# Mutating a minibinder against a bacterial archease

The target is an archease domain-containing protein from bacteria, possibly just one domain of it.

Target sequence: MNHQRWEHFPHEADMGIRGIGNTRDQAFEQAALAMTAVITDPVQVAAAEMVEITRAAPDDELLLVDWLNALVYEMATRKLLFSRFEVHVKDHVLNAHAFGEPMNPAKHHMAVEVKGATYTALRVAQESNGEWIAQCVVDV

Starting minibinder, 75 residues: SLEEEFEDLIIRMSQYRIVIFEKKDERKRLEKEGKEENKEEIKRLKEEGKKLLKEEFEVSARRNEVYALIERLNQ

Backbone model:
């Protein structure tokens, strides 16, 4: 069975996020989930309300940064947290649906905010085992 | 219970993150005020953050184990 997953990794005293999947789309989805996991445990976030996001960039790595920063913007302006993502990347264009619910401090235990995705440790690649990774350090 | 342990682990991870990122914010403030004047305090905050992040990752590993157990019991 496909076991797409996310991880956090240390980069000095900063937190890196990593999405892993059998496709680039899945890696982007899991990277977004990794970013939610910095703020709150995704298990605590209901996937109810949907937001649509479209971005274009010259390469996959810049596209990942734009994707994550679009999510940061939507969380901040709509006061939502997201826990499920449907991502489609084709020809340097990302079309996505992000699913979540309104922030609730009593439910979500939100202690930190993500200010943005950075270019530090930024990588989008298909590894030799065929799995895709999408990663960077986030600014908290 | 496993559910109680899971909730406790989430709270503990959150508490670690508050302190880690407060130390990062203070380090960044000191860097803006004067890197050379503040370099020993900047270094101390960075090392404290690294230590706390390692500790938080250990809690996260246990959280993942507990979650997997809960999922297996709910099948």
């Amino acid at each position: 069975m496909n076991h797409q997953r996310w991880e956090h990794f240390p980069h000095e005293a900063d937190m890196g996020i990593r999405g892993i999947g059998n496709t680039r789309d899945q890696a982007f989805e899991q990277a977004a989930l990794a970013m939610t996991a910095v703020i709150t445990d995704p298990v605590q976030v209901a996937a109810a309300e949907m937001v649509e996001i479209t971005r274009a960039a010259p390469d996959d790595e810049l596209l990942l940064v734009d994707w994550l920063n679009a999510l940061v913007y939507e969380m901040a302006t709509r006061k939502l947290l997201f826990s499920r993502f449907e991502v489609h990347v084709k020809d340097h264009v990302l079309n996505a649906h992000a699913f979540g619910e309104p922030m609730n401090p009593a439910k979500h235990h939100m202690a930190v905010e993500v200010k943005g995705a950075t270019y530090t440790a930024l990588r989008v690649a298909q590894e030799s085992n065929g799995e895709w990774i999408a990663q960077c350090v986030v600014d908290v | 219970s496993l559910e109680e342990e899971f909730e406790d682990l989430i709270i503990r991870m959150s508490q670690y993150r508050i302190v880690i990122f407060e130390k990062k914010d203070e380090r960044k403030r000191l860097e803006k005020e004067g890197k050379e004047e503040n370099k020993e305090e900047i270094k101390r905050l960075k090392e404290e953050g690294k230590k706390l992040l390692k500790e938080e990752f250990e809690v996260s590993a246990r959280r993942n184990e507990v979650y997997a157990l809960i999922e297996r019991l709910n099948q």

## The site

The binder lays two helices across the target. Helix 1 meets the target's Val38, Asp41 and Val43, a loop carrying Ala111 and Val112, and the charged residues Asp14, Lys115 and Asp139. Helix 2 follows the target's His8–Pro10 strand and the loop at Glu12 and Ala13, and its far end reaches Asp41 and Val43.

All structures and outcomes here are computed, so they describe predicted interface quality with no support from experiment. Each trial mutates the current lead, the best design so far, and is compared with it.

## Trial 1: F57D

The binder's Phe57, on helix 2, rests against the target's His8, Phe9 and Pro10. What happens with aspartate there?

Result: The mutation is predicted to diminish binding. Asp57 makes no lasting contact, and the binder shifts, trading several contacts elsewhere for new ones with the target's His109. A short, charged side chain probably cannot cover this largely nonpolar patch.

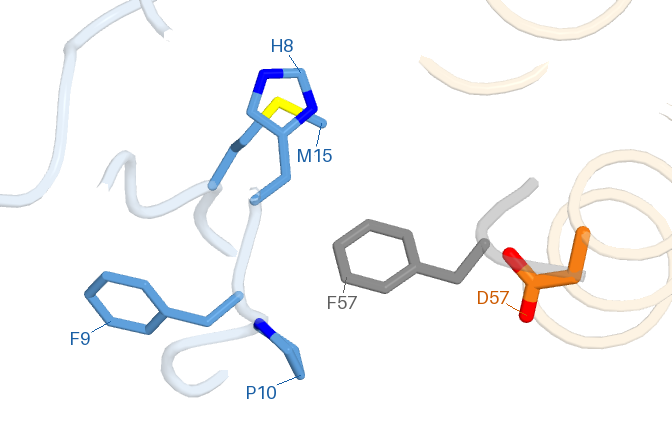
F57D beside the target's His8, Phe9 and Pro10, with the old side chain in gray, the new one in orange and target residues in blue. The close-ups each come from a single predicted structure, whose polar contacts are dashed; some don't hold up in repeat predictions, and the text doesn't count them.

## Trial 2: K28R

Lys28, on binder helix 1, forms a salt bridge with the target's Asp139. How does arginine compare?

Result: The swap is predicted to be neutral. Arg28 keeps the bridge and hydrogen-bonds to the backbone of the target's Val140, but it also sits near the target's positive Lys115. The gain and the repulsion may cancel.

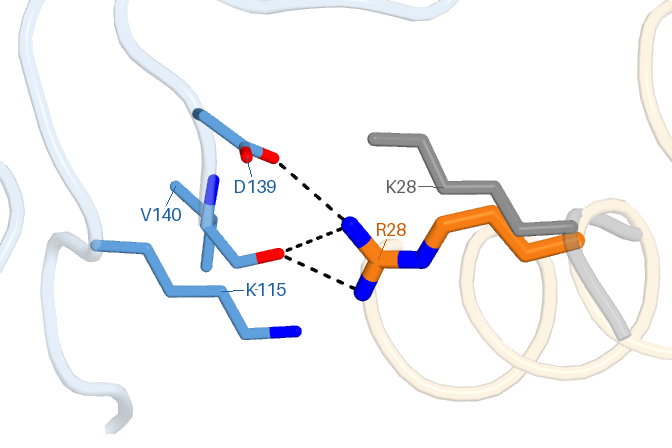
K28R with the target's Lys115, Asp139 and Val140.

## Trial 3: R63N

The binder's Arg63, late in helix 2, makes a salt bridge with the target's Asp41. What does a polar but uncharged asparagine do here?

Result: This variant is predicted to bind far worse, and it cannot be placed reliably on the target. Asparagine lacks arginine's charge and reach, which suggests that the bridge helps anchor the binder.

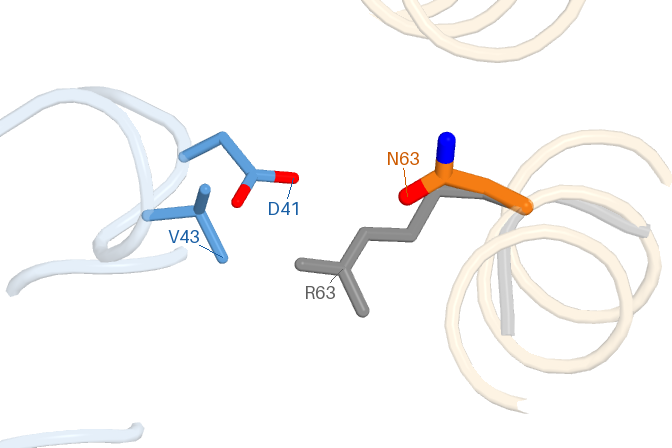
R63N overlaid on the current lead's pose, with the target's Asp41 and Val43.

## Trial 4: R63W

Tryptophan offers a broad aromatic surface. How does it fare in place of the binder's Arg63, opposite the target's Asp41?

Result: The change is expected to hurt badly. No trustworthy binding arrangement emerges, so bulk apparently does not substitute for the charge pair.

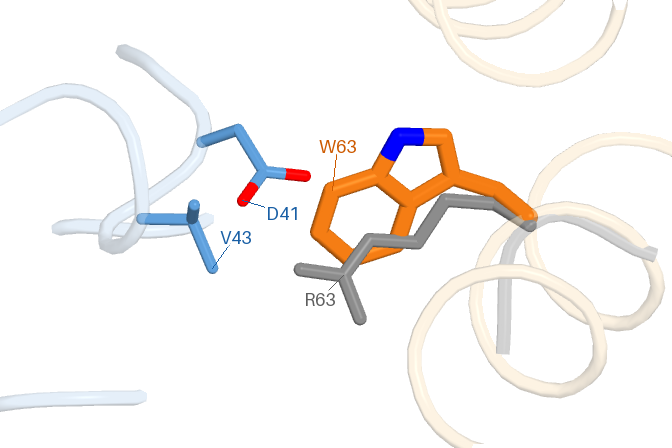
R63W overlaid on the current lead's pose, near the target's Asp41 and Val43.

## Trial 5: E56Q

Glu56, on binder helix 2, only grazes the target's Met15. What if glutamine keeps its shape but removes its charge?

Result: The mutation is predicted to be deleterious. Gln56 grazes the same methionine, so the contacts do not explain the loss.

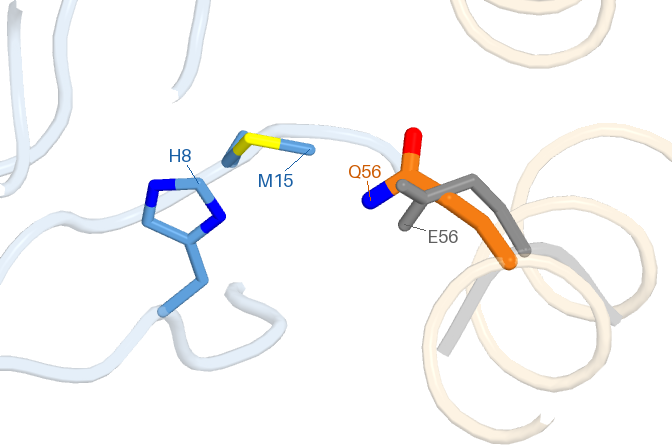
E56Q with the target's His8 and Met15.

## Trial 6: R63A

Alanine is small and favors helices. What happens when it replaces the binder's Arg63, the partner of the target's Asp41?

Result: Predicted binding diminishes sharply, and the binder's placement becomes uncertain. Alanine is unlikely to crowd anything, which points to the loss of arginine's interactions as the cause.

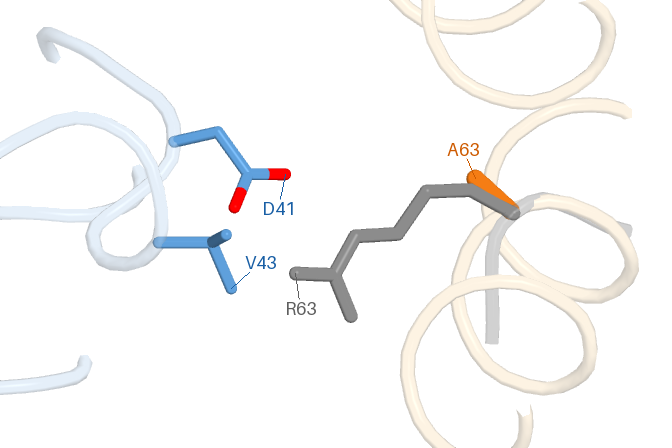
R63A overlaid on the current lead's pose, beside the target's Asp41 and Val43.

## Trial 7: R63I

Isoleucine is branched and hydrophobic. How does it do where the binder's Arg63 pairs with the target's Asp41?

Result: It is predicted to be strongly deleterious, again leaving no dependable model of the complex. These chemically varied replacements all lack a positive charge, the likeliest common cause.

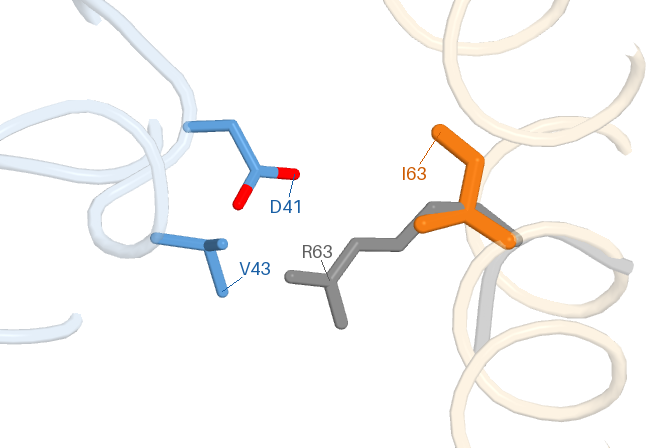
R63I overlaid on the current lead's pose, facing the target's Asp41 and Val43.

## Trial 8: L53V

The binder's Leu53, on helix 2, leans on the target's Pro10. What comes of shortening it to valine?

Result: The mutation is predicted to boost binding greatly, and this variant becomes the current lead. Val53 touches the target's Pro10, Ala13, Asp14 and Met15. The binder's Lys54 and Glu56 also settle against the target's Pro10 and Met15, respectively. The smaller side chain probably lets the helix sit closer.

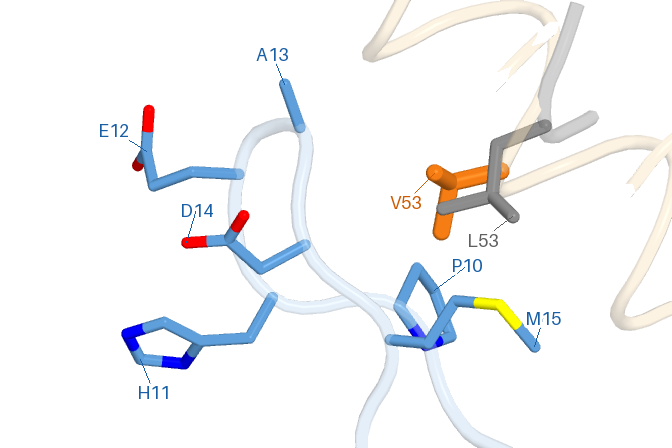
L53V with the target's stretch from Pro10 to Met15.

## Trial 9: K46Y

In the current lead, Lys46 on helix 2 just brushes the target's Glu12 and Ala13. What does tyrosine change?

Result: Predicted binding stays about level. Tyr46 lies against both target residues and hydrogen-bonds to Glu12. At the rim of the interface, such a bond may gain little over bonding to water.

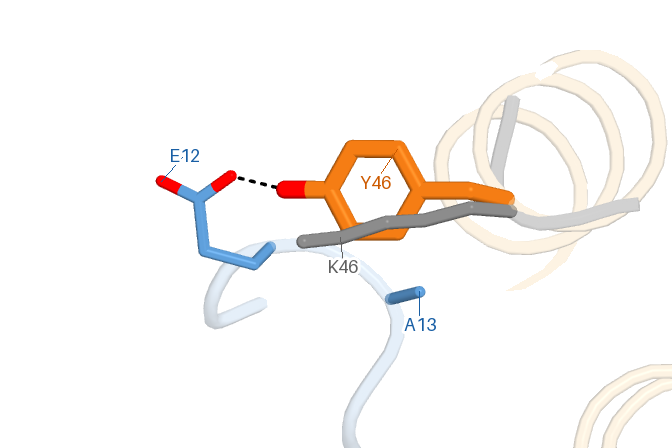
K46Y beside the target's Glu12 and Ala13.

## Trial 10: S14A

The binder's Ser14, on helix 1, makes glancing contact with the target's His109 and Ala111. What is the effect of trimming it to alanine?

Result: The mutation is expected to make little difference. Ala14 has no persistent target contact, and the serine hydroxyl seems to have contributed little.

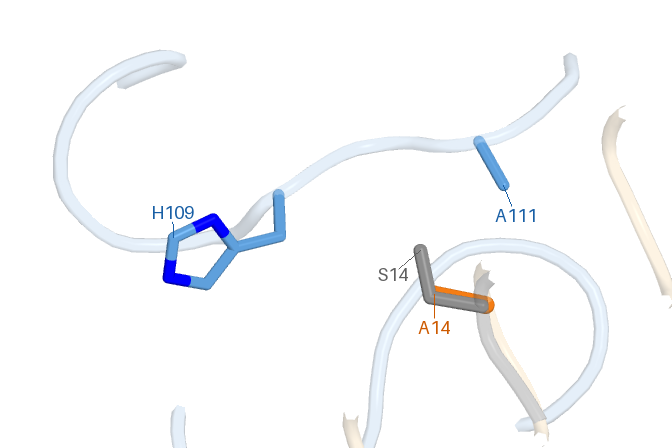
S14A with the target's His109 and Ala111.

## Trial 11: K28H

In the current lead, Lys28 lies near the target's like-charged Lys115, without its earlier salt bridge. How does histidine fare?

Result: The change is predicted to be neutral. The mostly uncharged His28 makes no stable contact with the target, so any relief from repulsion appears too small to matter.

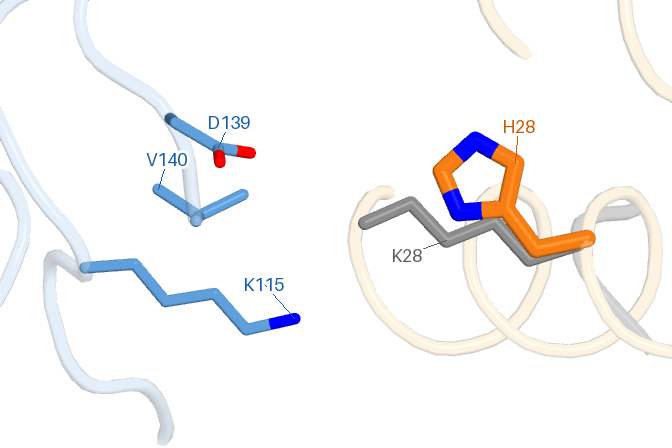
K28H near the target's Lys115, Asp139 and Val140.

## Trial 12: E56K

The binder's Glu56 now hydrogen-bonds to the target's His8 and rests on its Met15. What follows when lysine reverses the charge?

Result: This variant is predicted to bind much worse. Lys56 keeps the methionine contact but loses the hydrogen bond, and contacts along helix 1 rearrange. Since glutamine is also unfavorable, the position seems to prefer a negative charge.

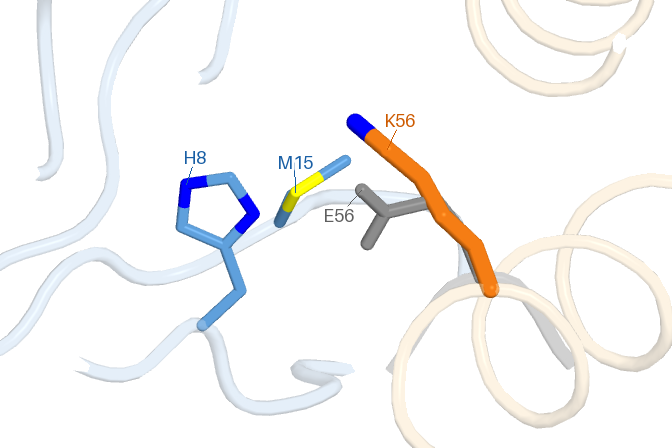
E56K beside the target's His8 and Met15.

## Trial 13: R17L

Arg17, on binder helix 1, hydrogen-bonds to the target's backbone at Ala37 and Val38 and presses against its Val38 and Val112. What happens with leucine?

Result: The mutation is expected to help, and it joins L53V in the current lead. Leu17 gives up the hydrogen bonds and nestles among the target's Met15, Val38 and Ala111, while the binder's Phe57 loses touch with the target's His8 and Phe9. The nonpolar surroundings of position 17 probably suit leucine better than a partly buried charge.

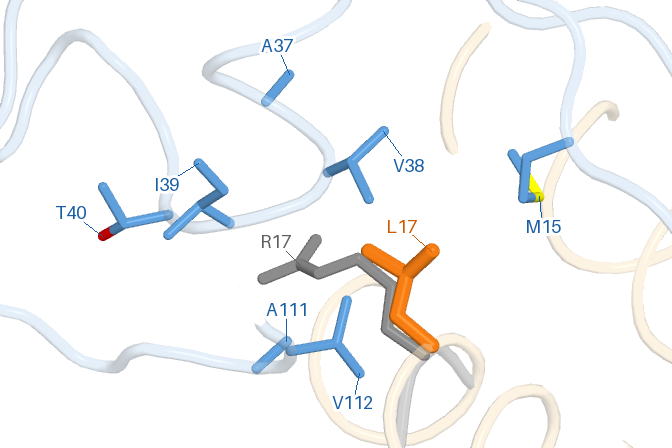
R17L among the target's Met15, Ala37, Val38, Ala111 and Val112.

## Trial 14: F57V

The binder's Phe57 now contacts only the target's Pro10. How does the smaller valine compare?

Result: The mutation is predicted to be beneficial and is carried into the current lead. Val57 meets the target's His8, Phe9 and Pro10, although the binder's Leu17 and Val53 lose contact with the target's Met15. Set against the earlier aspartate, this suggests that a compact side chain helps here provided it is nonpolar.

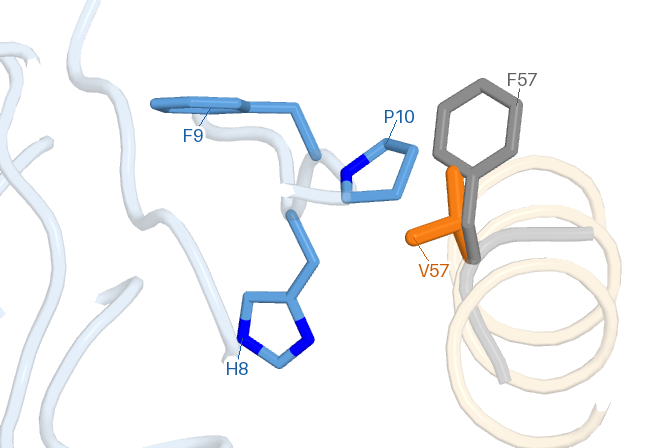
F57V with the target's His8, Phe9 and Pro10.

## Trial 15: Y67Q

Near the end of helix 2, the binder's Tyr67 lies against the target's Val43. What if it becomes glutamine?

Result: Binding is predicted to be about the same. Gln67 only skims that valine, which implies that the ring's contact is dispensable.

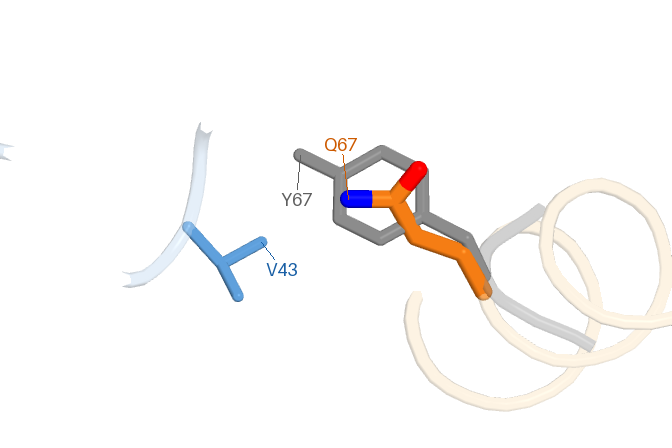
Y67Q beside the target's Val43.

## Trial 16: G49W

Gly49, on binder helix 2, scarcely reaches the target's Ala13. What does a tryptophan do in this space?

Result: It is expected to hurt severely. Trp49 contacts the target's Ala13, Asp14 and Met15, and some packing appears elsewhere. However, the binder's Lys50 loses its salt bridge to the target's Glu12, and the binder's Leu17 leaves the target's Ala111. The large ring may act as a wedge where the helix needs to lie close.

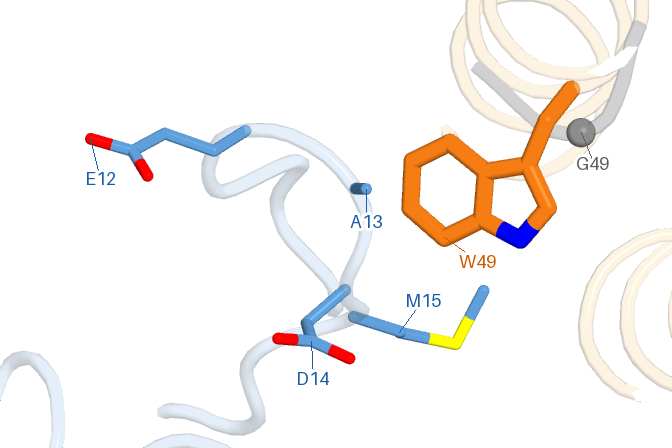
G49W with the target's Glu12, Ala13, Asp14 and Met15.

## Trial 17: I10R

The binder's Ile10, on helix 1, sits against the target's Asp41. How does arginine behave there?

Result: The predicted effect is neutral. Arg10 touches the target's Asp41 and Gln44 without forming a salt bridge, and the binder's Leu17 slips off the target's Ala111. These changes may offset each other.

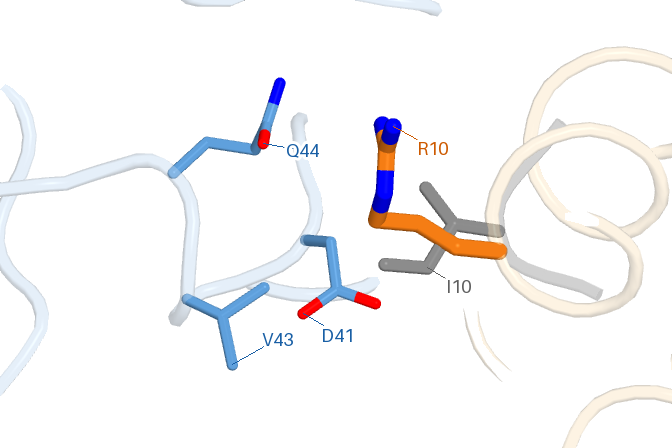
I10R near the target's Asp41, Val43 and Gln44.

## Trial 18: I18L

Ile18, on binder helix 1, contacts the target's Ala111. What changes with its isomer leucine?

Result: The variant is predicted to bind about equally well. Leu18 lightly brushes the target's Ala111 and Val112, and the binder's Leu17 loses its contact with that alanine. The exact packing here seems to matter little.

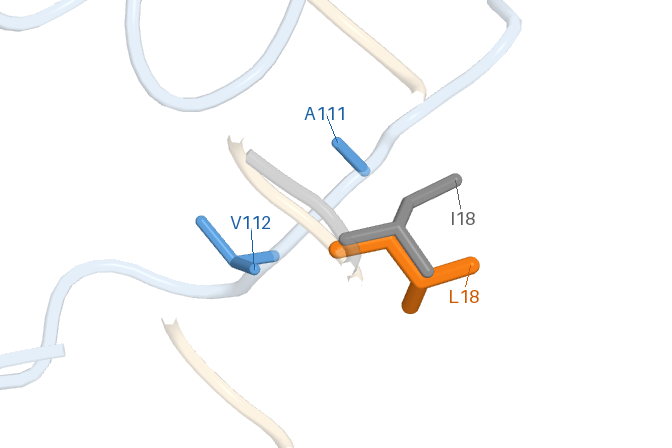
I18L beside the target's Ala111 and Val112.

## The design with R17L, L53V and F57V

The best design overall comes from trial 14. It carries R17L, L53V and F57V and is predicted to bind far better than the start.

Final sequence: SLEEEFEDLIIRMSQYLIVIFEKKDERKRLEKEGKEENKEEIKRLKEEGKKLVKEEVEVSARRNEVYALIERLNQ

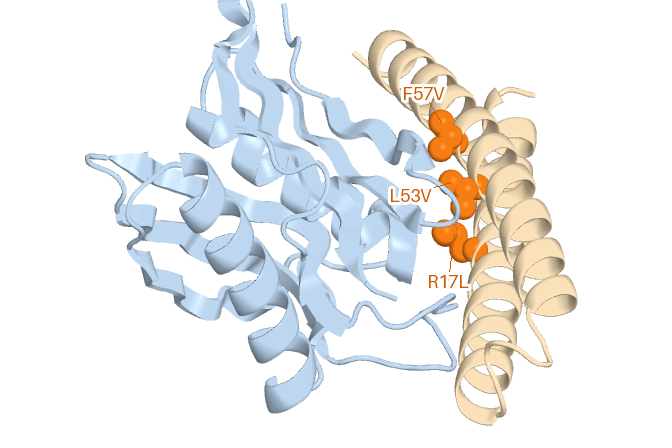
The final complex, with the target in pale blue, the binder in pale orange and the side chains that differ from the start as orange spheres.

## What this target wants from a binder

The predictions favor modestly sized nonpolar side chains at the center of the interface. That means valines at binder positions 53 and 57, against the target's strand and loop from His8 to Asp14, and leucine at binder position 17, facing the target's Val38 and Ala111.

They also favor keeping two charged residues. The binder's Arg63 pairs with the target's Asp41, and in the final model it rests on the target's Trp6 as well. The binder's Glu56 hydrogen-bonds to the target's His8. Binder positions 10, 14, 18, 28, 46 and 67 are more forgiving, at least of the substitutions tried.

The changes to avoid in the binder, by these predictions, are an uncharged residue at 63, a neutralized or reversed charge at 56, aspartate at 57 and a bulky ring in place of Gly49. Along helix 2, a close fit appears to count for more than side-chain size.